Mutating a minibinder against a fimbrin calponin-homology domain

The binder covered a largely hydrophobic surface on a calponin-homology domain of Schizosaccharomyces pombe fimbrin, formed by an exposed loop, a neighbouring helix and the start of the chain, with charged residues around the rim. All structures and binding effects described here were computed, not measured.

Target sequence: TLSDSDMVAWANSMAAKGGKGSQIRSFRDPSISTGVFVLDVLHGIKSEYVDYNLVTDGSTEELAIQNARLAISIARKLGAVIFILPEDIVAVRPRLVLHFIGSLMAV

Starting binder, 92 residues: SKEEKEKMRKFVMNFIAEMLMHVVSKADKGLISKEQIEETLDKLKNNKFFMKYLPKKLRKRLKKVVKGFKKDKKSYKKIIRDYAEEILEELQ

The predicted pose of the binder on its target:
């Protein structure tokens, strides 16, 4: 069975694979709120799908929502099973973030 | 290997059931449309990883659930909820 920590480790390894530096300690990590980490994970999966000119720093709720919407759009293009809303990422709803990562692992 | 496969089967069953309950909750709140749910169900049904670990009985049920979901304008949330509950009963 995959533990939360196994899934965190996978997500961190994907984020690092593309040369990005973002890392999380858990699915409760406040840094998830900006949407940058999930985009770094997506970049590790398929780098050509993430255009960093479209990525914001997520410094406001609106900018973070833009990142989260982008992340969900890319995940759909990858064929992931998506049921999460951008607001779930920005609010750092841990179970929903976990399920988003799990859906990316299943691609 | 046998134990790892059984653990993954249980993980996948719980993962799918929980996902479907979240989908129903969002639909009840008006946050997602029937069309969005349909896309999610189609992708789930066609996902090789999830289907590899979902027991055969539940895979067959999923195909029927998706078909019934597409036909039903009023009861589609109940269809999904009932399937999620069926998965949870199989986990017991």
């Amino acid at each position: 069975t995959l533990s939360d920590s196994d899934m965190v480790a996978w997500a961190n390894s994907m984020a690092a694979k593309g040369g990005k530096g973002s890392q999380i300690r858990s699915f409760r990590d406040p840094s998830i709120s900006t949407g940058v980490f999930v985009l770094d994970v997506l970049h590790g999966i398929k780098s050509e799908y993430v255009d960093y000119n479209l990525v914001t720093d997520g410094s406001t709720e609106e900018l973070a929502i833009q990142n989260a919407r982008l992340a969900i759009s890319i995940a759909r293009k990858l064929g992931a099973v998506i049921f999460i809303l951008p607001e779930d990422i920005v609010a750092v709803r841990p179970r929903l973030v976990l399920h988003f990562i799990g859906s990316l692992m299943a691609v | 290997s046998k134990e790892e496969k059984e653990k993954m089967r249980k993980f996948v069953m719980n993962f799918i059931a929980e996902m479907l309950m979240h989908v129903v909750s969002k639909a009840d709140k008006g946050l997602i449309s029937k069309e969005q749910i349909e896309e999610t169900l189609d992708k789930l049904k066609n996902n090789k990883f999830f289907m590899k670990y979902l027991p055969k009985k539940l895979r067959k049920r999923l195909k029927k659930v998706v078909k019934g979901f597409k036909k039903d304008k009023k009861s589609y949330k109940k269809i999904i909820r009932d399937y999620a509950e069926e998965i949870l009963e199989e986990l017991q």

Each mutant was made from the best design so far, called the reference, and compared with it. Target residues are labelled as such, and all others belong to the binder.

The first mutant carried F15L and H22V in helix 1, where F15 rested against target H99 and G102, and H22 against target L96. Predicted affinity fell sharply. V22 kept its contact, while L15 no longer reached target G102, a small change that did not readily explain so large a loss.

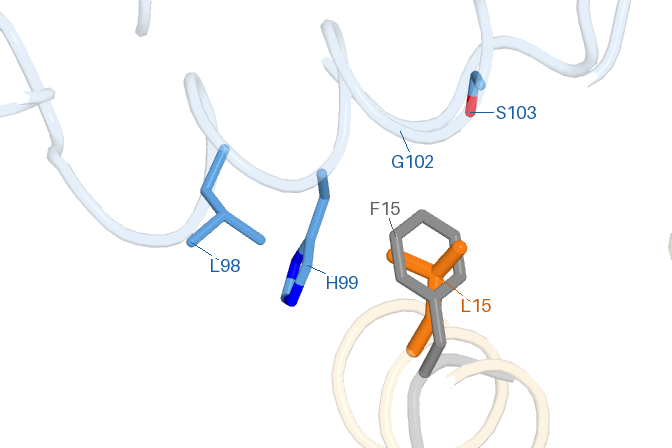
F15L, with the old side chain in gray, the new one in orange, and target L98, H99, G102 and S103 in blue. In every panel, a dashed line is a polar contact in that particular model; the text goes by what most predictions agree on, which may be fewer bonds.

V23E, E39P and L44F came next. V23 lay against target F83, while E39 and L44 in helix 2 grazed target R76 and V81, respectively. Computed binding went far down, and the binder could not be placed reliably. A charge beside an aromatic ring and a proline within a helix were both plausible causes.

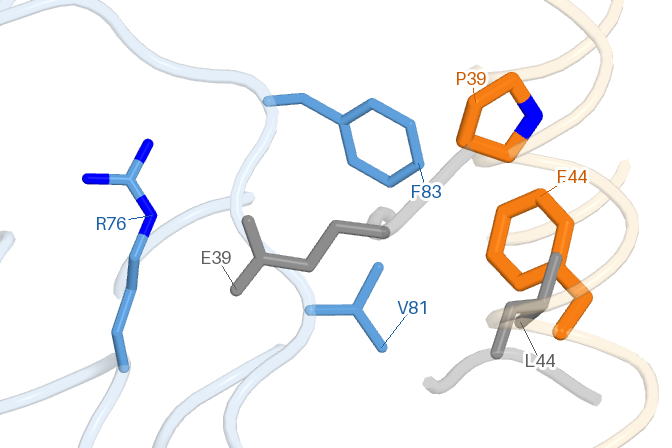
L44F and E39P near target R76, V81 and F83.

K7H and E18T altered two polar residues of helix 1. K7 touched target T1, and E18 formed a salt bridge with target R95 and a hydrogen bond to target H99. Predicted affinity fell steeply, leaving no dependable model of the complex. Threonine, short and neutral, probably could not replace the glutamate's interactions.

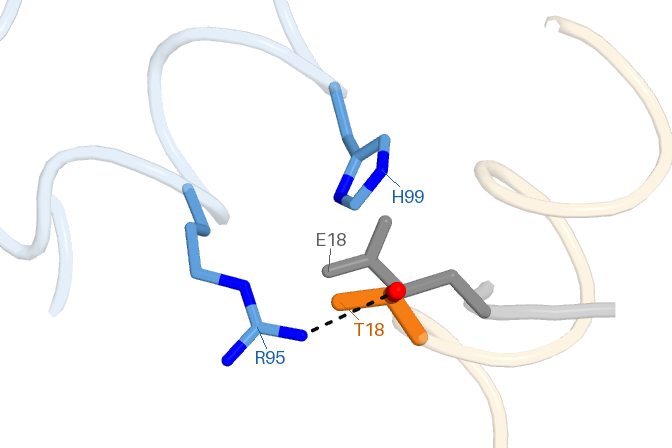
E18T beside target R95 and H99.

Another mutant combined I32M, at a loop residue touching target L85, with E39N and L44F, at the marginal contacts with target R76 and V81. The result was a large fall in predicted affinity. With the binder's placement uncertain, no contacts could explain it.

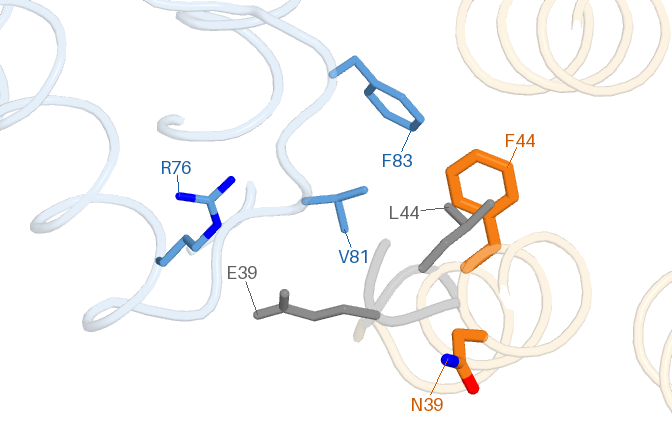
L44F and E39N near target R76, V81 and F83.

K7N and E18Q revisited the contact with target T1 and the bonds to target R95 and H99. Computed binding went down markedly. N7 hydrogen-bonded to target T1, but Q18 merely leaned on target H99, with both bonds gone. Since glutamine is about the size of glutamate, the missing charge was a likely contributor.

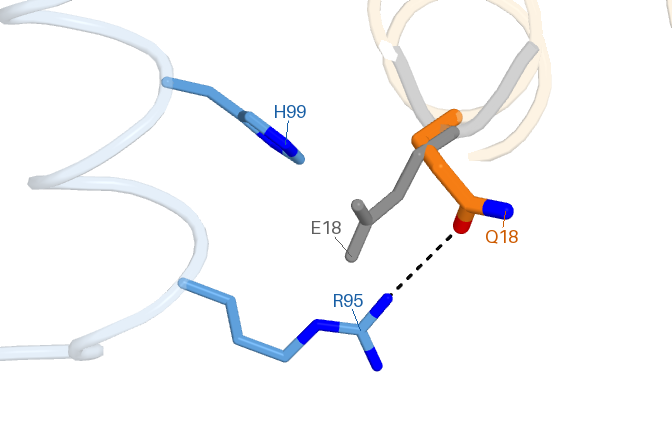
E18Q beside target R95 and H99.

F15L, M19E and H22V changed a stripe of helix 1 that met target H99 and G102, target F83, and target L96, in that order. Predicted affinity fell far below the reference, and no convincing complex emerged. Burying glutamate against a phenylalanine may have been costly, although the other two mutations had already done badly without it.

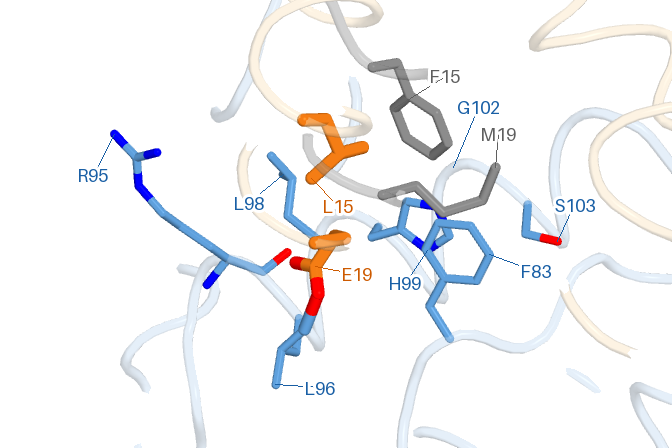
M19E and F15L among target F83, L96, H99 and G102.

F15L was then joined by V23A and D28E. F15 touched target H99 and G102, V23 touched target F83, and D28 had no lasting partner. Computed binding went down heavily. L15 and A23 retained those contacts, L20 gained one with target F83, and F11 lost target T1, none of which accounted well for the drop.

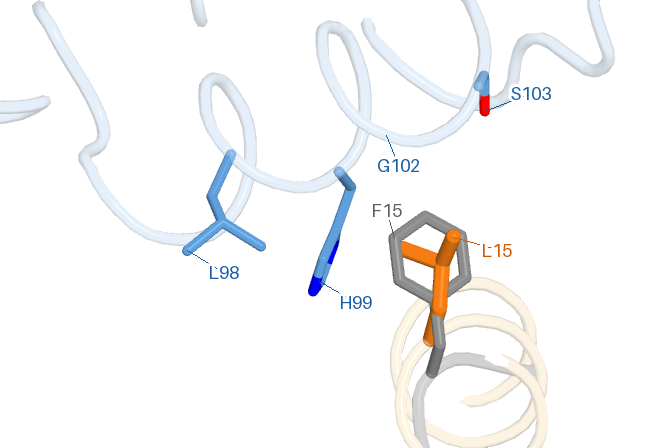
F15L facing target L98, H99, G102 and S103.

F11H, K43W and L44Y spanned both long helices. F11 nestled against target T1, L2 and M7, K43 hydrogen-bonded to the backbone of target R76, and L44 brushed target V81. Predicted affinity fell greatly, and the binding geometry became uncertain. A more polar ring at 11 or crowding along helix 2 could have been responsible.

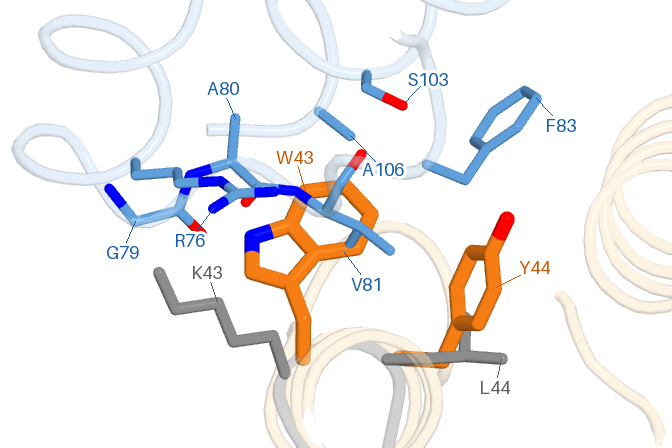
K43W and L44Y laid onto the reference's pose, near target R76, V81, F83 and A106.

In the mutant K7N, F15N and K26I, the first two positions had touched target T1 and target H99 and G102. K26 lay on target L85 and paired with target D88, though close to the like charge of target R93. Computed binding went far down, with no trustworthy pose. Losing an aromatic contact and a salt bridge together offered a reasonable explanation.

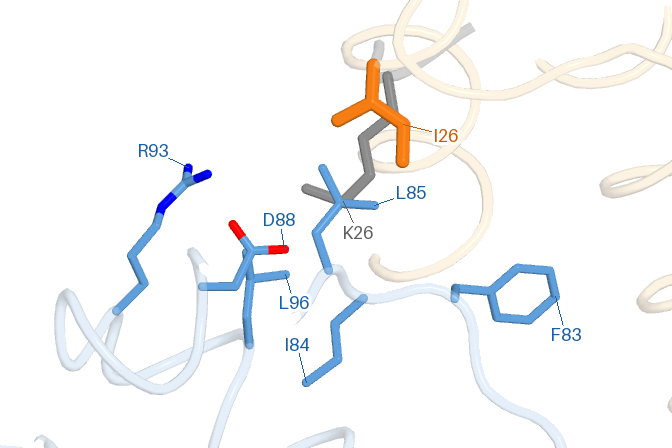
K26I near target L85, D88 and R93.

Q36Y and K43Q both lay in helix 2, where Q36 had no steady contact and K43 bonded to the backbone of target R76. Predicted affinity rose, and this mutant became the reference. Y36 lay against target R76 and L85 and formed hydrogen bonds with target R76 and the backbone of target I84. Q43 bonded to the backbones of target R76 and A80. The tyrosine probably filled unused space, while glutamine removed a positive charge near the target's arginine, but their contributions could not be separated.

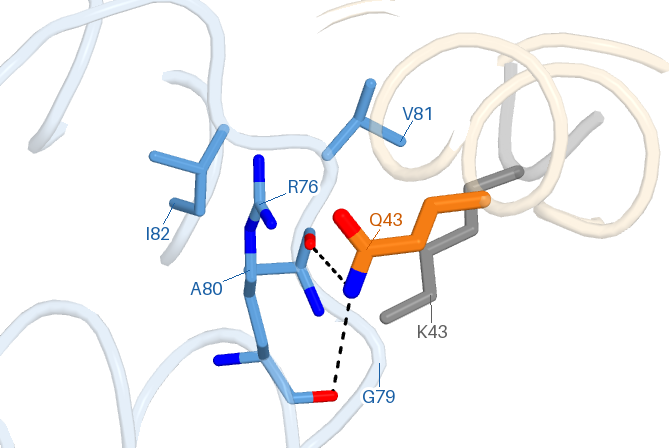
K43Q beside target R76, A80 and V81.

H22V, I32L and T40Q followed. H22 touched target L96 and I32 target L85, while T40 bonded to target R76 and the backbone of target I82, also touching target F83. Computed binding went up, and all three mutations were kept. V22 still met target L96, L32 only skimmed the target, and Q40 retained the backbone bond and the contact with target F83. The gain may have come from small adjustments elsewhere, as M19 reached target V81 and L31 regained target L85.

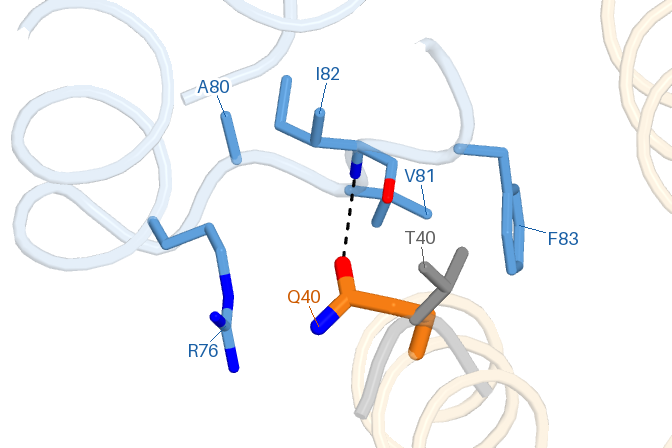
T40Q beside target R76, I82 and F83.

F15L was next paired with L31K. F15 now touched target L98, H99 and G102, and the loop residue L31 touched target L85. Predicted affinity was essentially unchanged, so the reference stood. L15 kept target H99 and G102, and K31 still met target L85, presumably through its hydrocarbon stem. In this background, position 15 apparently did not require a ring.

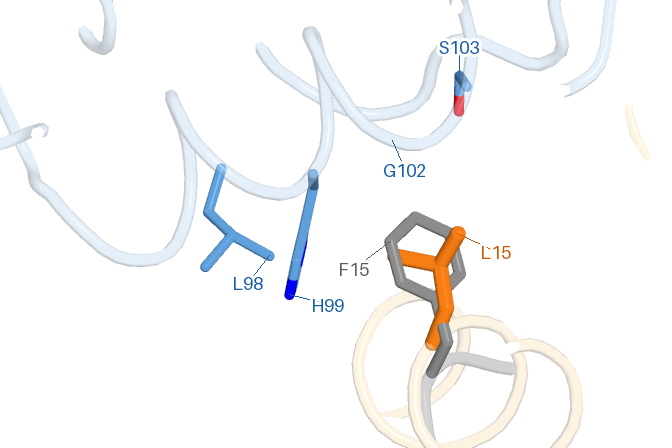
F15L against target L98, H99, G102 and S103.

K7R and F15P replaced the residues on target T1 and on target L98, H99 and G102. A steep fall in predicted affinity followed, and the complex could not be modelled with confidence. Proline lacks the backbone hydrogen needed within a helix and was the likelier culprit.

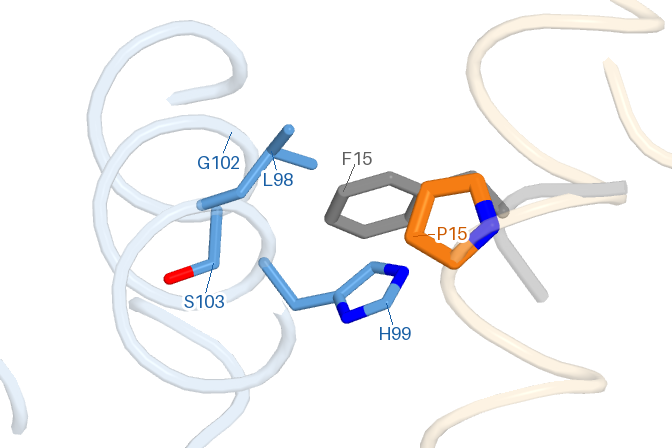
F15P facing target L98, H99, G102 and S103.

F15E and E18R changed that same phenylalanine and the glutamate bonded to target R95 and H99. Computed binding went down sharply, and the binder found no reliable position. R18 would be expected to repel target R95, while E15 put a charge in a site previously filled by hydrocarbon.

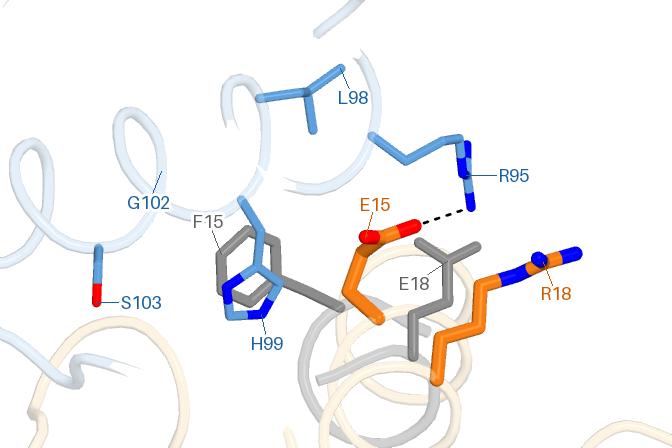
F15E and E18R near target R95, H99 and G102.

M19L and F50V exchanged hydrophobic residues, M19 having touched target V81 and F83, and F50 in helix 3 target A106. Predicted affinity fell by a wide margin. L19 met target F83 and H99 but lost target V81, and V50 made no lasting contact. Reach and shape seemed to matter beyond hydrophobicity alone.

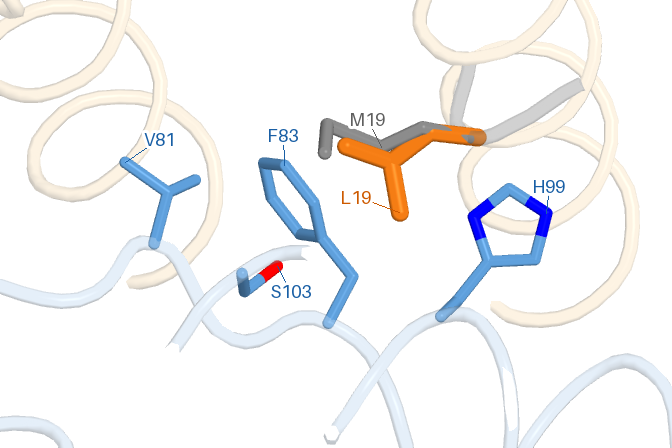
M19L among target V81, F83, H99 and S103.

N14T and V23A shortened two residues of helix 1, the first without a steady partner and the second resting on target F83. Computed binding went up, making this the reference. T14 remained free of steady contacts, A23 still touched target F83, and V22 and I37 now joined it, although Q40 lost its bond to target I82. Alanine may have let the helices close around the ring, but V23A had also appeared in a poor mutant and was never tested alone.

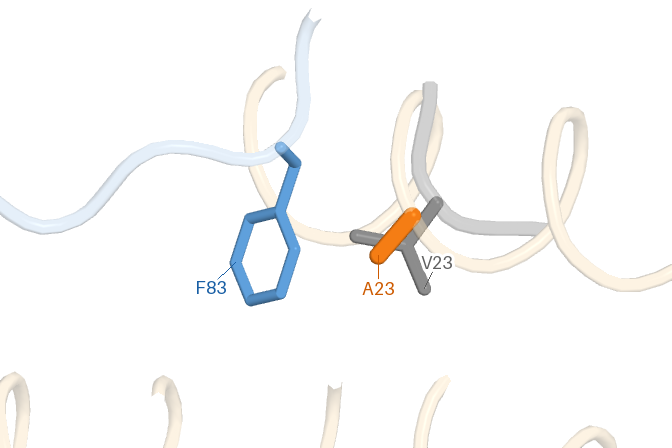
V23A beside target F83.

F15E and E18I altered the contact with target H99 and G102 and the bonds to target R95 and H99. Predicted affinity fell. E15 hydrogen-bonded to target H99 and S103, whereas I18 scarcely reached target H99. The new bonds apparently did not repay the loss of the salt bridge and the hydrophobic ring.

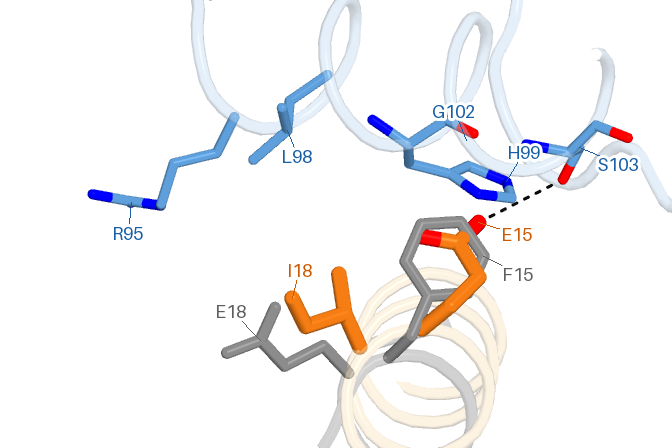
F15E and E18I near target R95, H99 and S103.

L20K and Q40Y changed two neighbours of target F83. L20 grazed it, while Q40 lay against it and bonded to target R76 and the backbone of target A80. Computed binding went far down. The binder shifted, K20 had no stable contact, and Y40 touched target V81 and F83 without either hydrogen bond. Tyrosine may have been too bulky for this polar site.

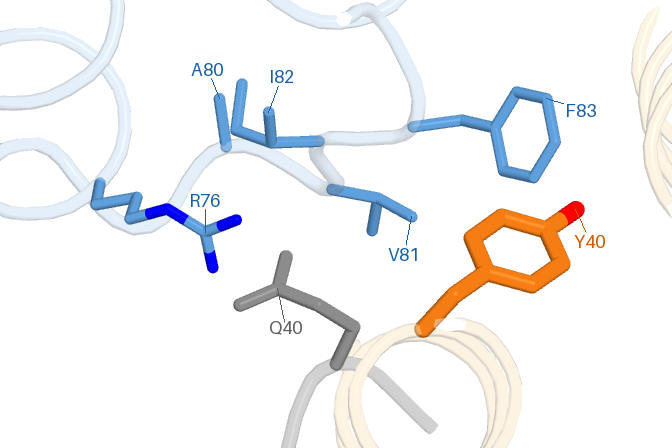
Q40Y beside target R76, A80, V81 and F83.

The best design overall therefore carried N14T, H22V, V23A, I32L, Q36Y, T40Q and K43Q. Its predicted affinity was far above that of the start, and its interface was modelled with confidence.

Final binder: SKEEKEKMRKFVMTFIAEMLMVAVSKADKGLLSKEYIEEQLDQLKNNKFFMKYLPKKLRKRLKKVVKGFKKDKKSYKKIIRDYAEEILEELQ

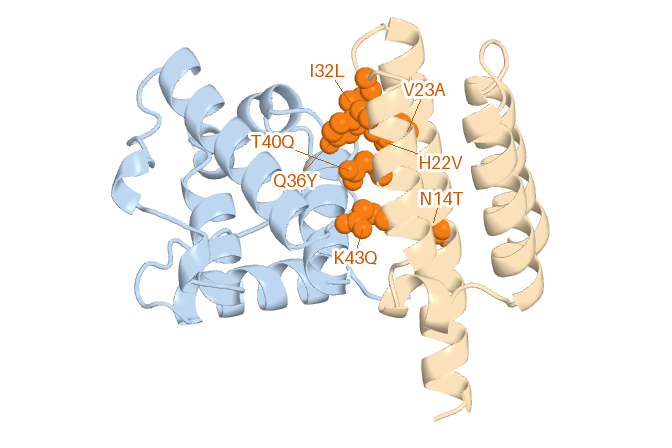
The final complex, with the target in pale blue, the binder in pale orange and the mutated side chains as orange spheres.

The predictions favored a binder that surrounded target F83 with nonpolar side chains: M19, small residues at 22 and 23, L32 and I37. Along target R76 and the adjoining loop, they favored tyrosine at 36 and neutral hydrogen-bonding residues at 40 and 43, with E39 pairing with the arginine. Hydrophobic F11 and F15 covered the target's first residues and its helix around H99, F49 and F50 covered target A106, and E18 and K26 made salt bridges with target R95 and D88.

The changes to avoid, as far as grouped mutations could show, were prolines within helices, new charges beside target F83, loss of the acid at 18, aromatic residues at 40, 43 or 44, and a shortened side chain at 50. Conservative changes at 15, 22 and 23 fared differently according to the mutations around them, so each needed judging in its own background.